A binder for this site on a DUF4145 domain-containing protein from Pseudomonadota faces a mixed surface: mostly helical, with leucines lying among acidic, basic and histidine side chains. Covering nonpolar groups is generally favorable, but any polar group covered with them loses its water and needs a new partner.

The target sequence is: MEISKLDVATRQLESAIALHFSGGDYLAVVTLAGAAEEILGKLLQRTGKRAMIDHLIDLDRELTGGRPFEIIRQEINGVRNSLKHANDPNEDKIVVEPGEAIAMLGRAVVNYVSLTESATPAMVRVYRQLMKLHPDVAR

The starting binder is a nanobody (VHH): QLQLVESGGGLVQAGGSLRLSCTASGSTAVMGWFRQGPGKEREFVAVIYSSTGSTYYVDSVKGRFTISRDNAKNTLYLQMNSLKSEDTAVYYCAAVLSYFSPKIYWGKGTRVTVSS

In silico complex, binder last:
Amino acid sequence: MEISKLDVATRQLESAIALHFSGGDYLAVVTLAGAAEEILGKLLQRTGKRAMIDHLIDLDRELTGGRPFEIIRQEINGVRNSLKHANDPNEDKIVVEPGEAIAMLGRAVVNYVSLTESATPAMVRVYRQLMKLHPDVAR
Amino acid sequence: QLQLVESGGGLVQAGGSLRLSCTASGSTAVMGWFRQGPGKEREFVAVIYSSTGSTYYVDSVKGRFTISRDNAKNTLYLQMNSLKSEDTAVYYCAAVLSYFSPKIYWGKGTRVTVSS
């Protein structure tokens, strides 16, 4: 099967949203939504636009007075990366809050909407949940 | 709305120690300390990431200050040792609630005065 990167990320994101709202494993949601978020972010950046990760890097630089881009990226994606890899021999256990799932879904949806100028009904549900959780974000 | 309440500031002699605390009203993804000295801009001191436990410090405090947190209590600490007059400042707690919400929340600050 030949499939576009946009279609890969769209299917991953829609599947992650379905899993999330069916009460599925939120660790699986983080991993699947994280894959979609990264693909959509890179596709968005190819068009010269800013992805959610770019905004988060700017936030971290404001918070820390500036650090190398890759160090910031590793911190911001730390949970997602720890769910995929076991490269650090001192990392035996990790803490993952349920809020990581909806946050990663939100990052992916923002990238998708920025890239395509559209949203699916499932993505609208994610947005509505986030507005309930973070009512002051609507700016 | 996330709220941050600092405590533990005071007057201390140079070479002394002080421990600051900051209690958050809810869970956070990142917490940190900033300070503003007399006539200076607010500057970064230290940060801790909740999920990884990673820490990062401004160079002028490395080896002297230790940031830590108790996730169960939503409480951030700053252990300040070998204090210098240059450490005199109002210390602010800062937090990021979630990576979807790229906003920094600030406490009201606690004053630290280091006397010679």

All structures here are computed models, and the binding outcomes are predictions drawn from them, not measurements. Residues are numbered sequentially along each chain, not by an antibody scheme. Each step edits the parent sequence, meaning the best design so far.

## Step 1: Positions 51 and 102

The predicted affinity conferred by Ser51→Val and Pro102→Leu exceeds that of the starting sequence. Pro102 lies against target Leu56 and Leu59, whereas the longer Leu102 reaches Met52, His55 and Leu56. Val51 touches target Val79, as the serine does. Wider nonpolar coverage of the helix is a plausible cause, although the two edits are not separated here. Both enter the parent sequence.

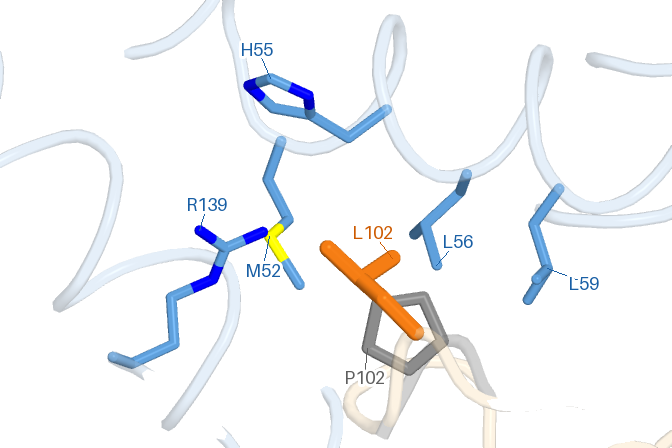
Pro102→Leu beside target Met52, His55, Leu56 and Leu59, with the old side chain gray, the new one orange and target residues blue. These views use one predicted model apiece and draw its polar contacts as dashes; only those that persist from model to model count as bonds in the text.

## Step 2: Position 29

Here Ala29→Tyr is examined, and predicted binding is diminished by it. Ala29 has no consistent partner, while the tyrosine reaches target Leu56. The binder also shifts, moving its Val51 from target Val79 to Glu100 and taking its Val47 off Thr64. The rearrangement may cost more than the new contact returns, and the edit is set aside.

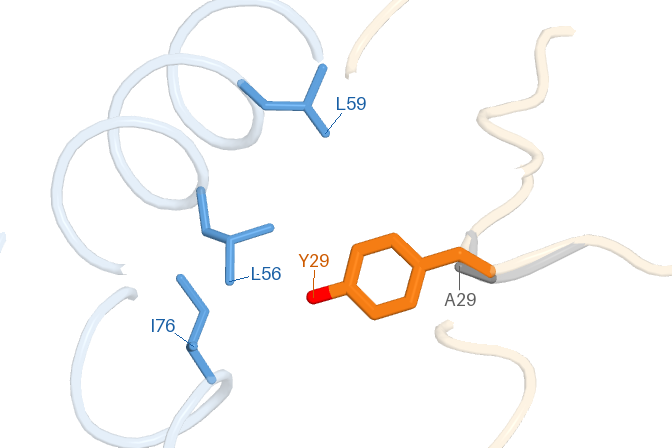
Ala29→Tyr near target Leu56, Leu59 and Ile76, with the old binder superimposed on the new pose.

## Step 3: Positions 29 and 101

The modelled grip of the variant with Ala29→Tyr and Ser101→Asp tightens. Tyr29 now covers target Leu56 and Leu59, and Asp101 rests on Val137, which the serine only grazes. In the shifted pose, the backbone of binder Leu97 gains a hydrogen bond to target His134, while binder Tyr49 loses one to Arg67. Only Asp101 distinguishes this variant from step 2, so it makes the difference in this background, perhaps by favoring a loop placement that accommodates the tyrosine. Both edits are kept.

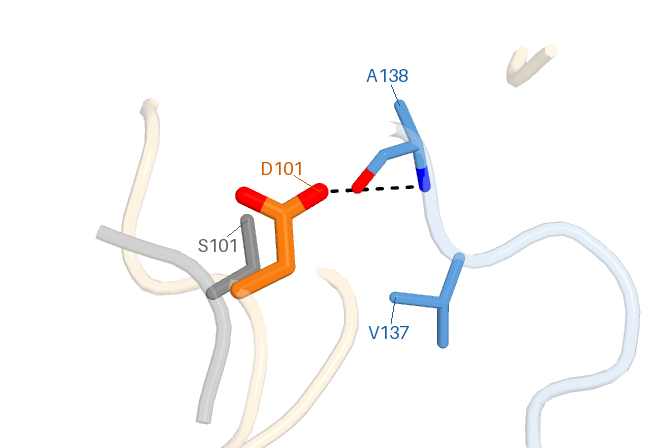
Ser101→Asp near target Val137 and Ala138, with the old binder superimposed on the new pose.

## Step 4: Position 101

With Asp101→Val, computed affinity trails that of the parent sequence by a wide margin. Valine keeps the contact with target Val137 and adds His134, but the binder moves and its Tyr29 leaves both Leu56 and Leu59. This suggests that aspartate matters more for how the binder sits than for what it touches. Asp101 stays.

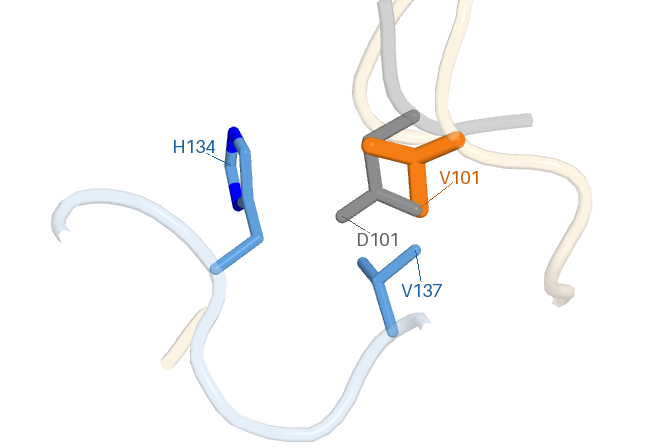
Asp101→Val near target His134 and Val137, with the old binder superimposed on the new pose.

## Step 5: Positions 29 and 97

Tyr29→Trp and Leu97→Lys are examined together, and predicted binding is greatly diminished. Tryptophan meets the same two target leucines as tyrosine. Lys97 retains the backbone bond to target His134 but lies against Asp136 instead of Val137, and binder Asp101 also loses Val137. Either the larger ring or the new charge could be responsible, and neither is kept.

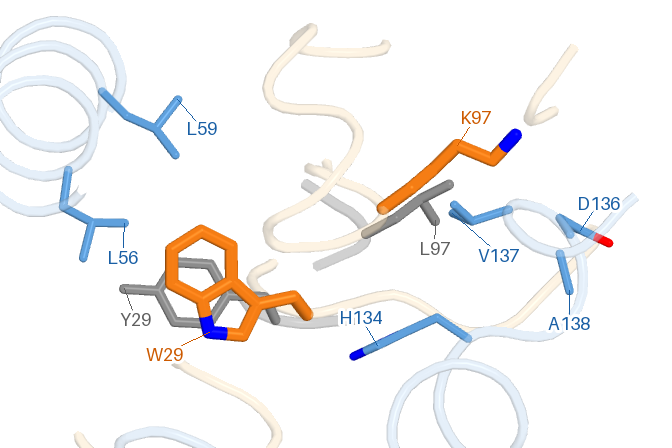
Tyr29→Trp and Leu97→Lys with target Leu56, Leu59, His134, Asp136 and Val137.

## Step 6: Positions 56 and 100

The expected grip of the variant with Tyr56→Phe and Phe100→Gly loosens sharply. In the parent sequence, Tyr56 lies on target Thr64 and Arg67, and Phe100 sits against Val110, Tyr127 and Leu130. The variant cannot be placed reliably on the target. Removing a ring from a hydrophobic patch while making the loop more flexible is a likely cause, but the missing hydroxyl at 56 may contribute. Both edits are dropped.

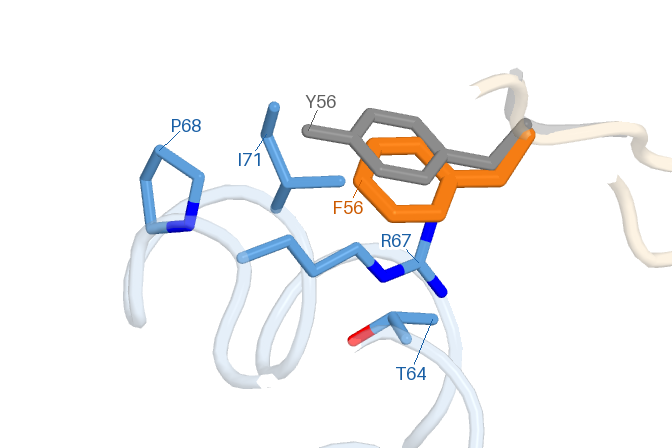
Tyr56→Phe near target Thr64, Arg67 and Pro68, with the variant superimposed on the earlier design's pose.

## Step 7: Positions 49 and 101

The predicted affinity conferred by Tyr49→Phe and Asp101→Val falls far below that of the parent sequence. Lacking a hydroxyl, Phe49 gives up the hydrogen bond to target Asp60 and lies against Arg67 and Glu75. Val101 still touches target Val137, but binder Tyr29 again loses both leucines. Since Val101 alone is very costly in step 4, the share due to Phe49 is unknown. The parent sequence stands.

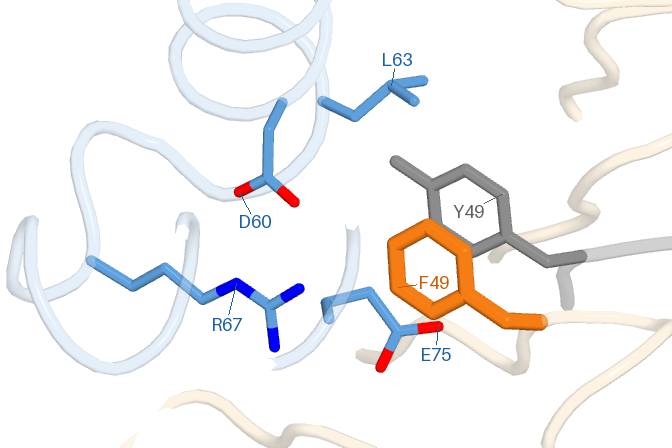
Tyr49→Phe among target Asp60, Leu63, Arg67 and Glu75.

## Step 8: Position 29

Here Tyr29→Phe is examined, and modelled binding is weakened by it. The ring still covers target Leu56 and Leu59. Elsewhere, binder Thr52 loses its packing against Glu75, while binder Phe100 and Leu102 gain contacts with target methionines. Tyrosine is retained, though the contacts do not explain why its hydroxyl helps.

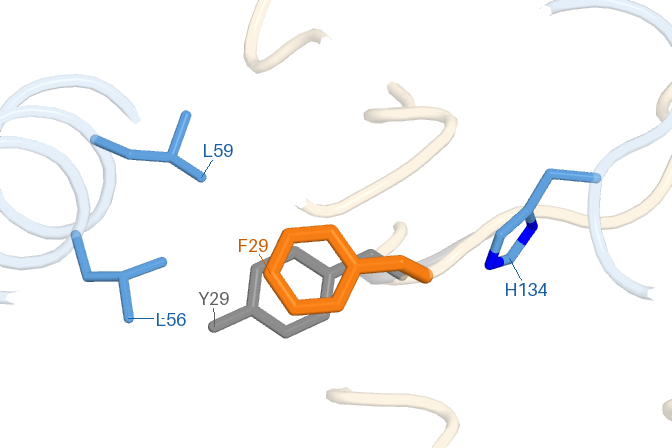
Tyr29→Phe with target Leu56, Leu59 and His134.

## Step 9: Position 100

The predicted grip of the Phe100→Met variant neither tightens nor loosens appreciably. Methionine holds on to target Tyr127 and Leu130 but not Val110, and binder Tyr99 loses target Met52. A flexible hydrophobic chain can apparently do most of the ring's work here. With no clear gain, Phe100 remains.

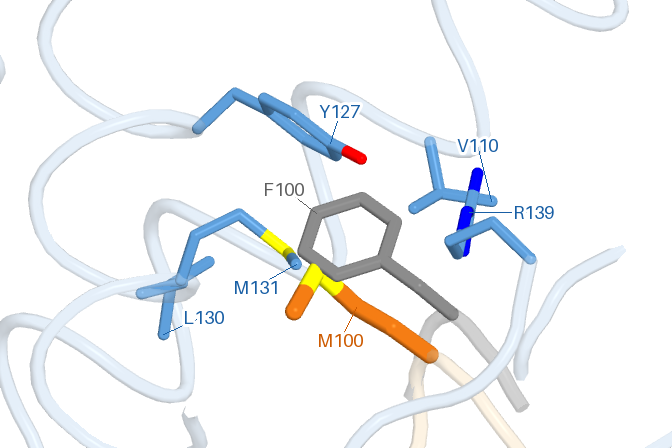
Phe100→Met with target Val110, Tyr127, Leu130 and Met131.

## Step 10: Position 97

The computed affinity conferred by Leu97→Pro exceeds that of the parent sequence. Proline gives up leucine's contact with target Val137 but preserves the backbone hydrogen bond to His134, and binder Ser27 now settles against that histidine too. Because proline restricts backbone rotation, it may hold the loop in a shape suited to this bond. Pro97 is carried forward.

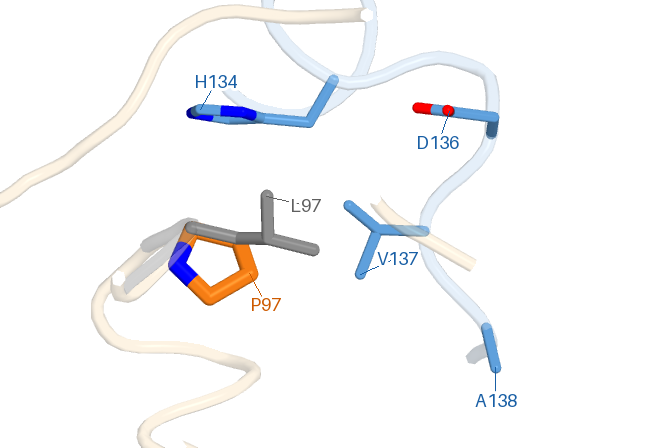
Leu97→Pro near target His134, Asp136 and Val137.

## Step 11: Position 102

Here Leu102→Ala is examined, and predicted binding is much diminished by it. Leucine spans target Met52, His55 and Leu56, whereas alanine only brushes Leu59. The pose changes, separating binder Ser27 from target His134 and binder Tyr29 from Leu56. A methyl group seems too short to brace the binder against this helix, and Leu102 stays.

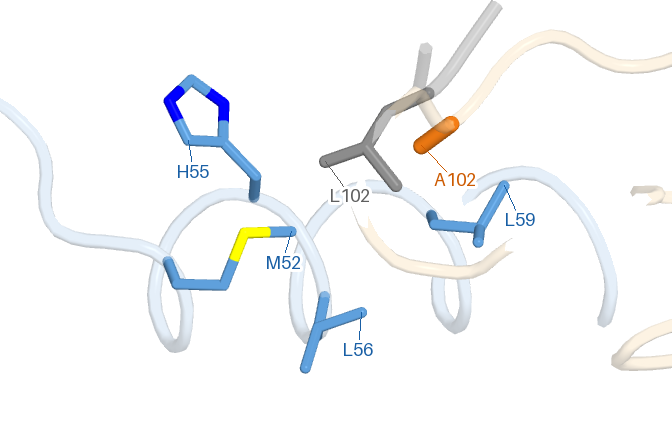
Leu102→Ala with target Met52, His55, Leu56 and Leu59.

## Step 12: Positions 49 and 54

With Tyr49→Leu and Ser54→Pro, the modelled grip loosens greatly, and no dependable bound arrangement emerges. In the parent sequence, Tyr49 hydrogen-bonds to target Asp60 and Ser54 to Glu75. Neither replacement can donate a hydrogen bond to a carboxylate, and proline may also distort its loop. These effects cannot be told apart, and both edits are discarded.

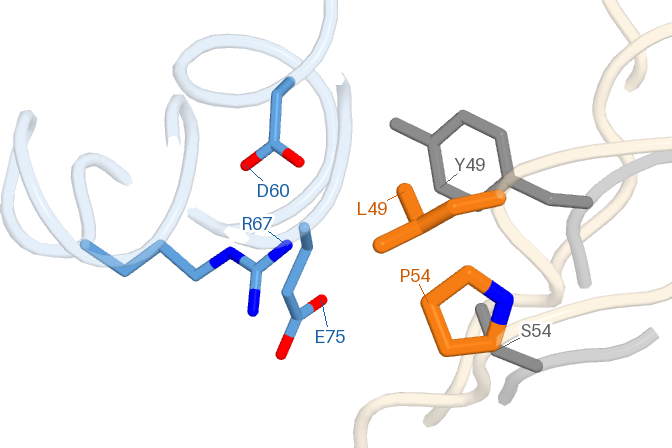
Tyr49→Leu and Ser54→Pro with target Asp60, Arg67 and Glu75.

## Step 13: Positions 49 and 51

The expected affinity conferred by Tyr49→Phe and Val51→Gly lags far behind that of the parent sequence. Phe49 stays against target Glu75 but forfeits the bond to Asp60. Val51 rests on target Gly99 and Glu100, while glycine makes only glancing contact with Glu97. Either loss could account for the decline, and neither edit is adopted.

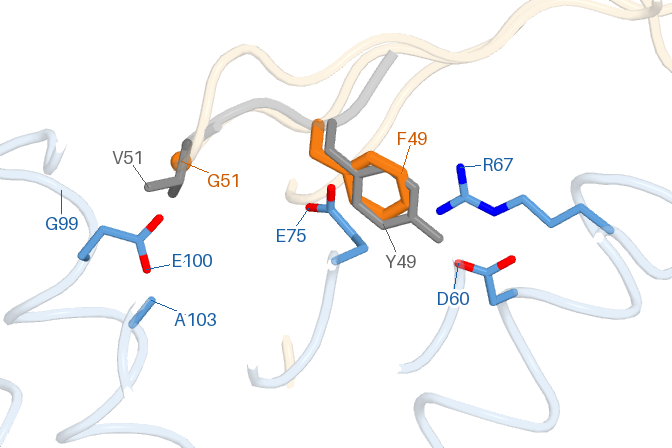
Tyr49→Phe and Val51→Gly with target Asp60, Glu75, Gly99 and Glu100.

## Step 14: Position 97

When Pro97→Asn is examined, computed binding is strongly diminished. The backbone bond to target His134 gives way to a faint contact. The binder shifts, and although its Tyr49 and Tyr56 gain hydrogen bonds to target Arg67 and Glu75, its Tyr29 comes off Leu56 and Leu59. The new polar bonds seem not to repay these losses, so Pro97 is retained.

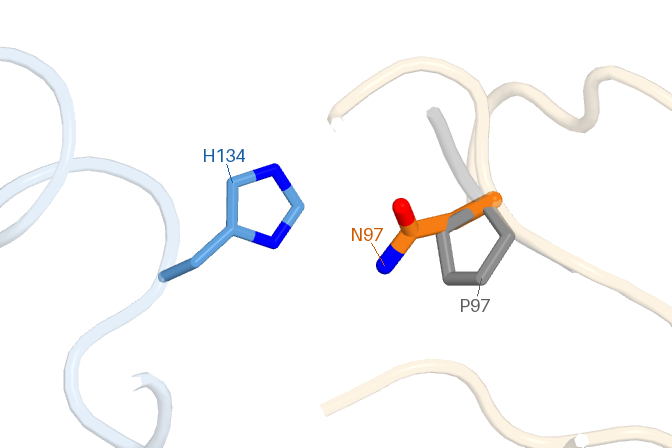
Pro97→Asn beside target His134, with the old binder superimposed on the new pose.

## Step 15: Positions 96 and 98

The predicted grip of the variant with Val96→Pro and Ser98→Tyr loosens markedly. Before the edits, Val96 contacts target Leu59 and Ser98 skims His134; afterward, the binder's placement is too uncertain to assign contacts. Consecutive prolines might strain the loop, or tyrosine might not fit. The parent sequence is unchanged.

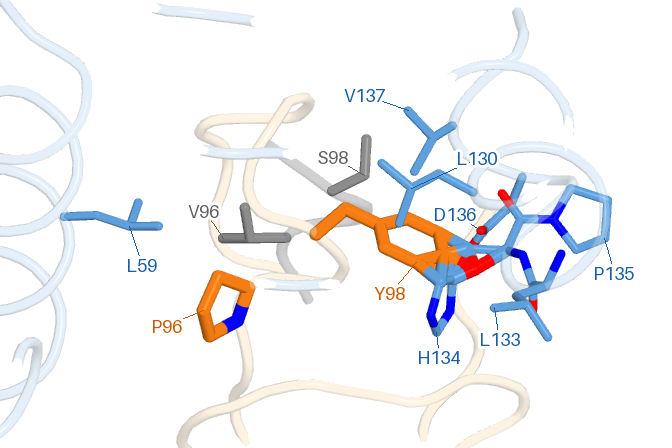
Val96→Pro and Ser98→Tyr with target Leu59, Leu130, Leu133 and His134.

## Step 16: Positions 27 and 104

The modelled affinity conferred by Ser27→Tyr and Ile104→Arg trails that of the parent sequence. Tyr27 stays on target Leu133 and His134, though it bonds to the Leu133 backbone through its own backbone, where serine uses its hydroxyl. Ile104 touches target Leu59, Glu62 and Leu63, but arginine keeps only Leu63. A charged chain may suit this leucine-rich face poorly despite the nearby glutamate, though Tyr27 could share the cost. Neither edit is kept.

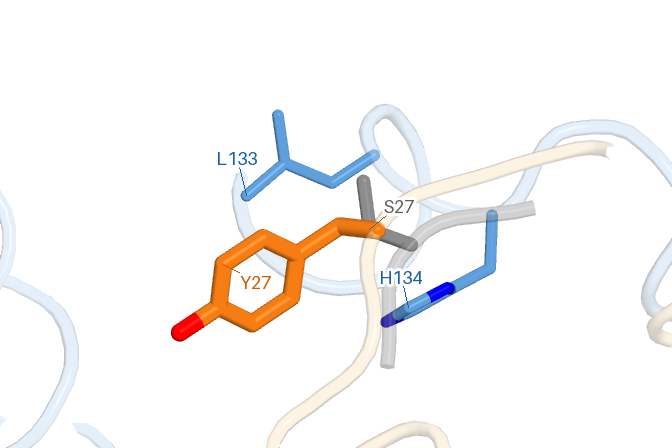
Ser27→Tyr beside target Leu133 and His134.

## The resulting design

The best design is the one from step 10, which carries Ala29→Tyr, Ser51→Val, Leu97→Pro, Ser101→Asp and Pro102→Leu. It is predicted to bind far better than the start, with a confidently modelled interface.

Its sequence is: QLQLVESGGGLVQAGGSLRLSCTASGSTYVMGWFRQGPGKEREFVAVIYSVTGSTYYVDSVKGRFTISRDNAKNTLYLQMNSLKSEDTAVYYCAAVPSYFDLKIYWGKGTRVTVSS

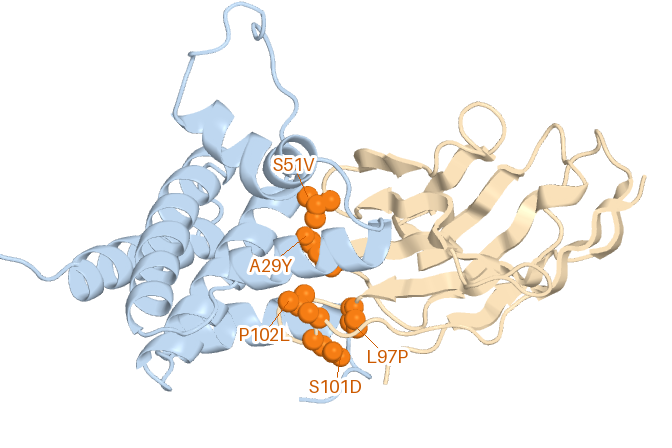
The whole final complex, with the target pale blue, the binder pale orange and side chains that differ from the start as orange spheres.

## What this target wants

The predictions favor broad hydrophobic coverage of the target helix bearing Met52, Leu56, Leu59 and Leu63. Binder Leu102, Tyr29, Val96 and Ile104 supply it, alongside the unedited Val30, Phe34, Phe44 and Tyr99. Tyr29 is favored in company with Asp101, but not alone. At binder position 100, either phenylalanine or methionine suits the patch at target Tyr127 and Leu130.

Around this core, the models favor hydroxyls facing the target's acids: Tyr49 to Asp60, and Thr52 and Ser54 to Glu75, although Tyr49 and Ser54 are changed only in paired edits and Thr52 never. They also favor Pro97, whose backbone engages target His134 together with binder Ser27.

The changes to avoid are shrinking binder Leu102, putting valine at 101 or asparagine at 97 and, less certainly, glycine at 51 or 100 and arginine at 104. A new contact is seldom predicted to help if it comes with the loss of those already covering the target's leucines.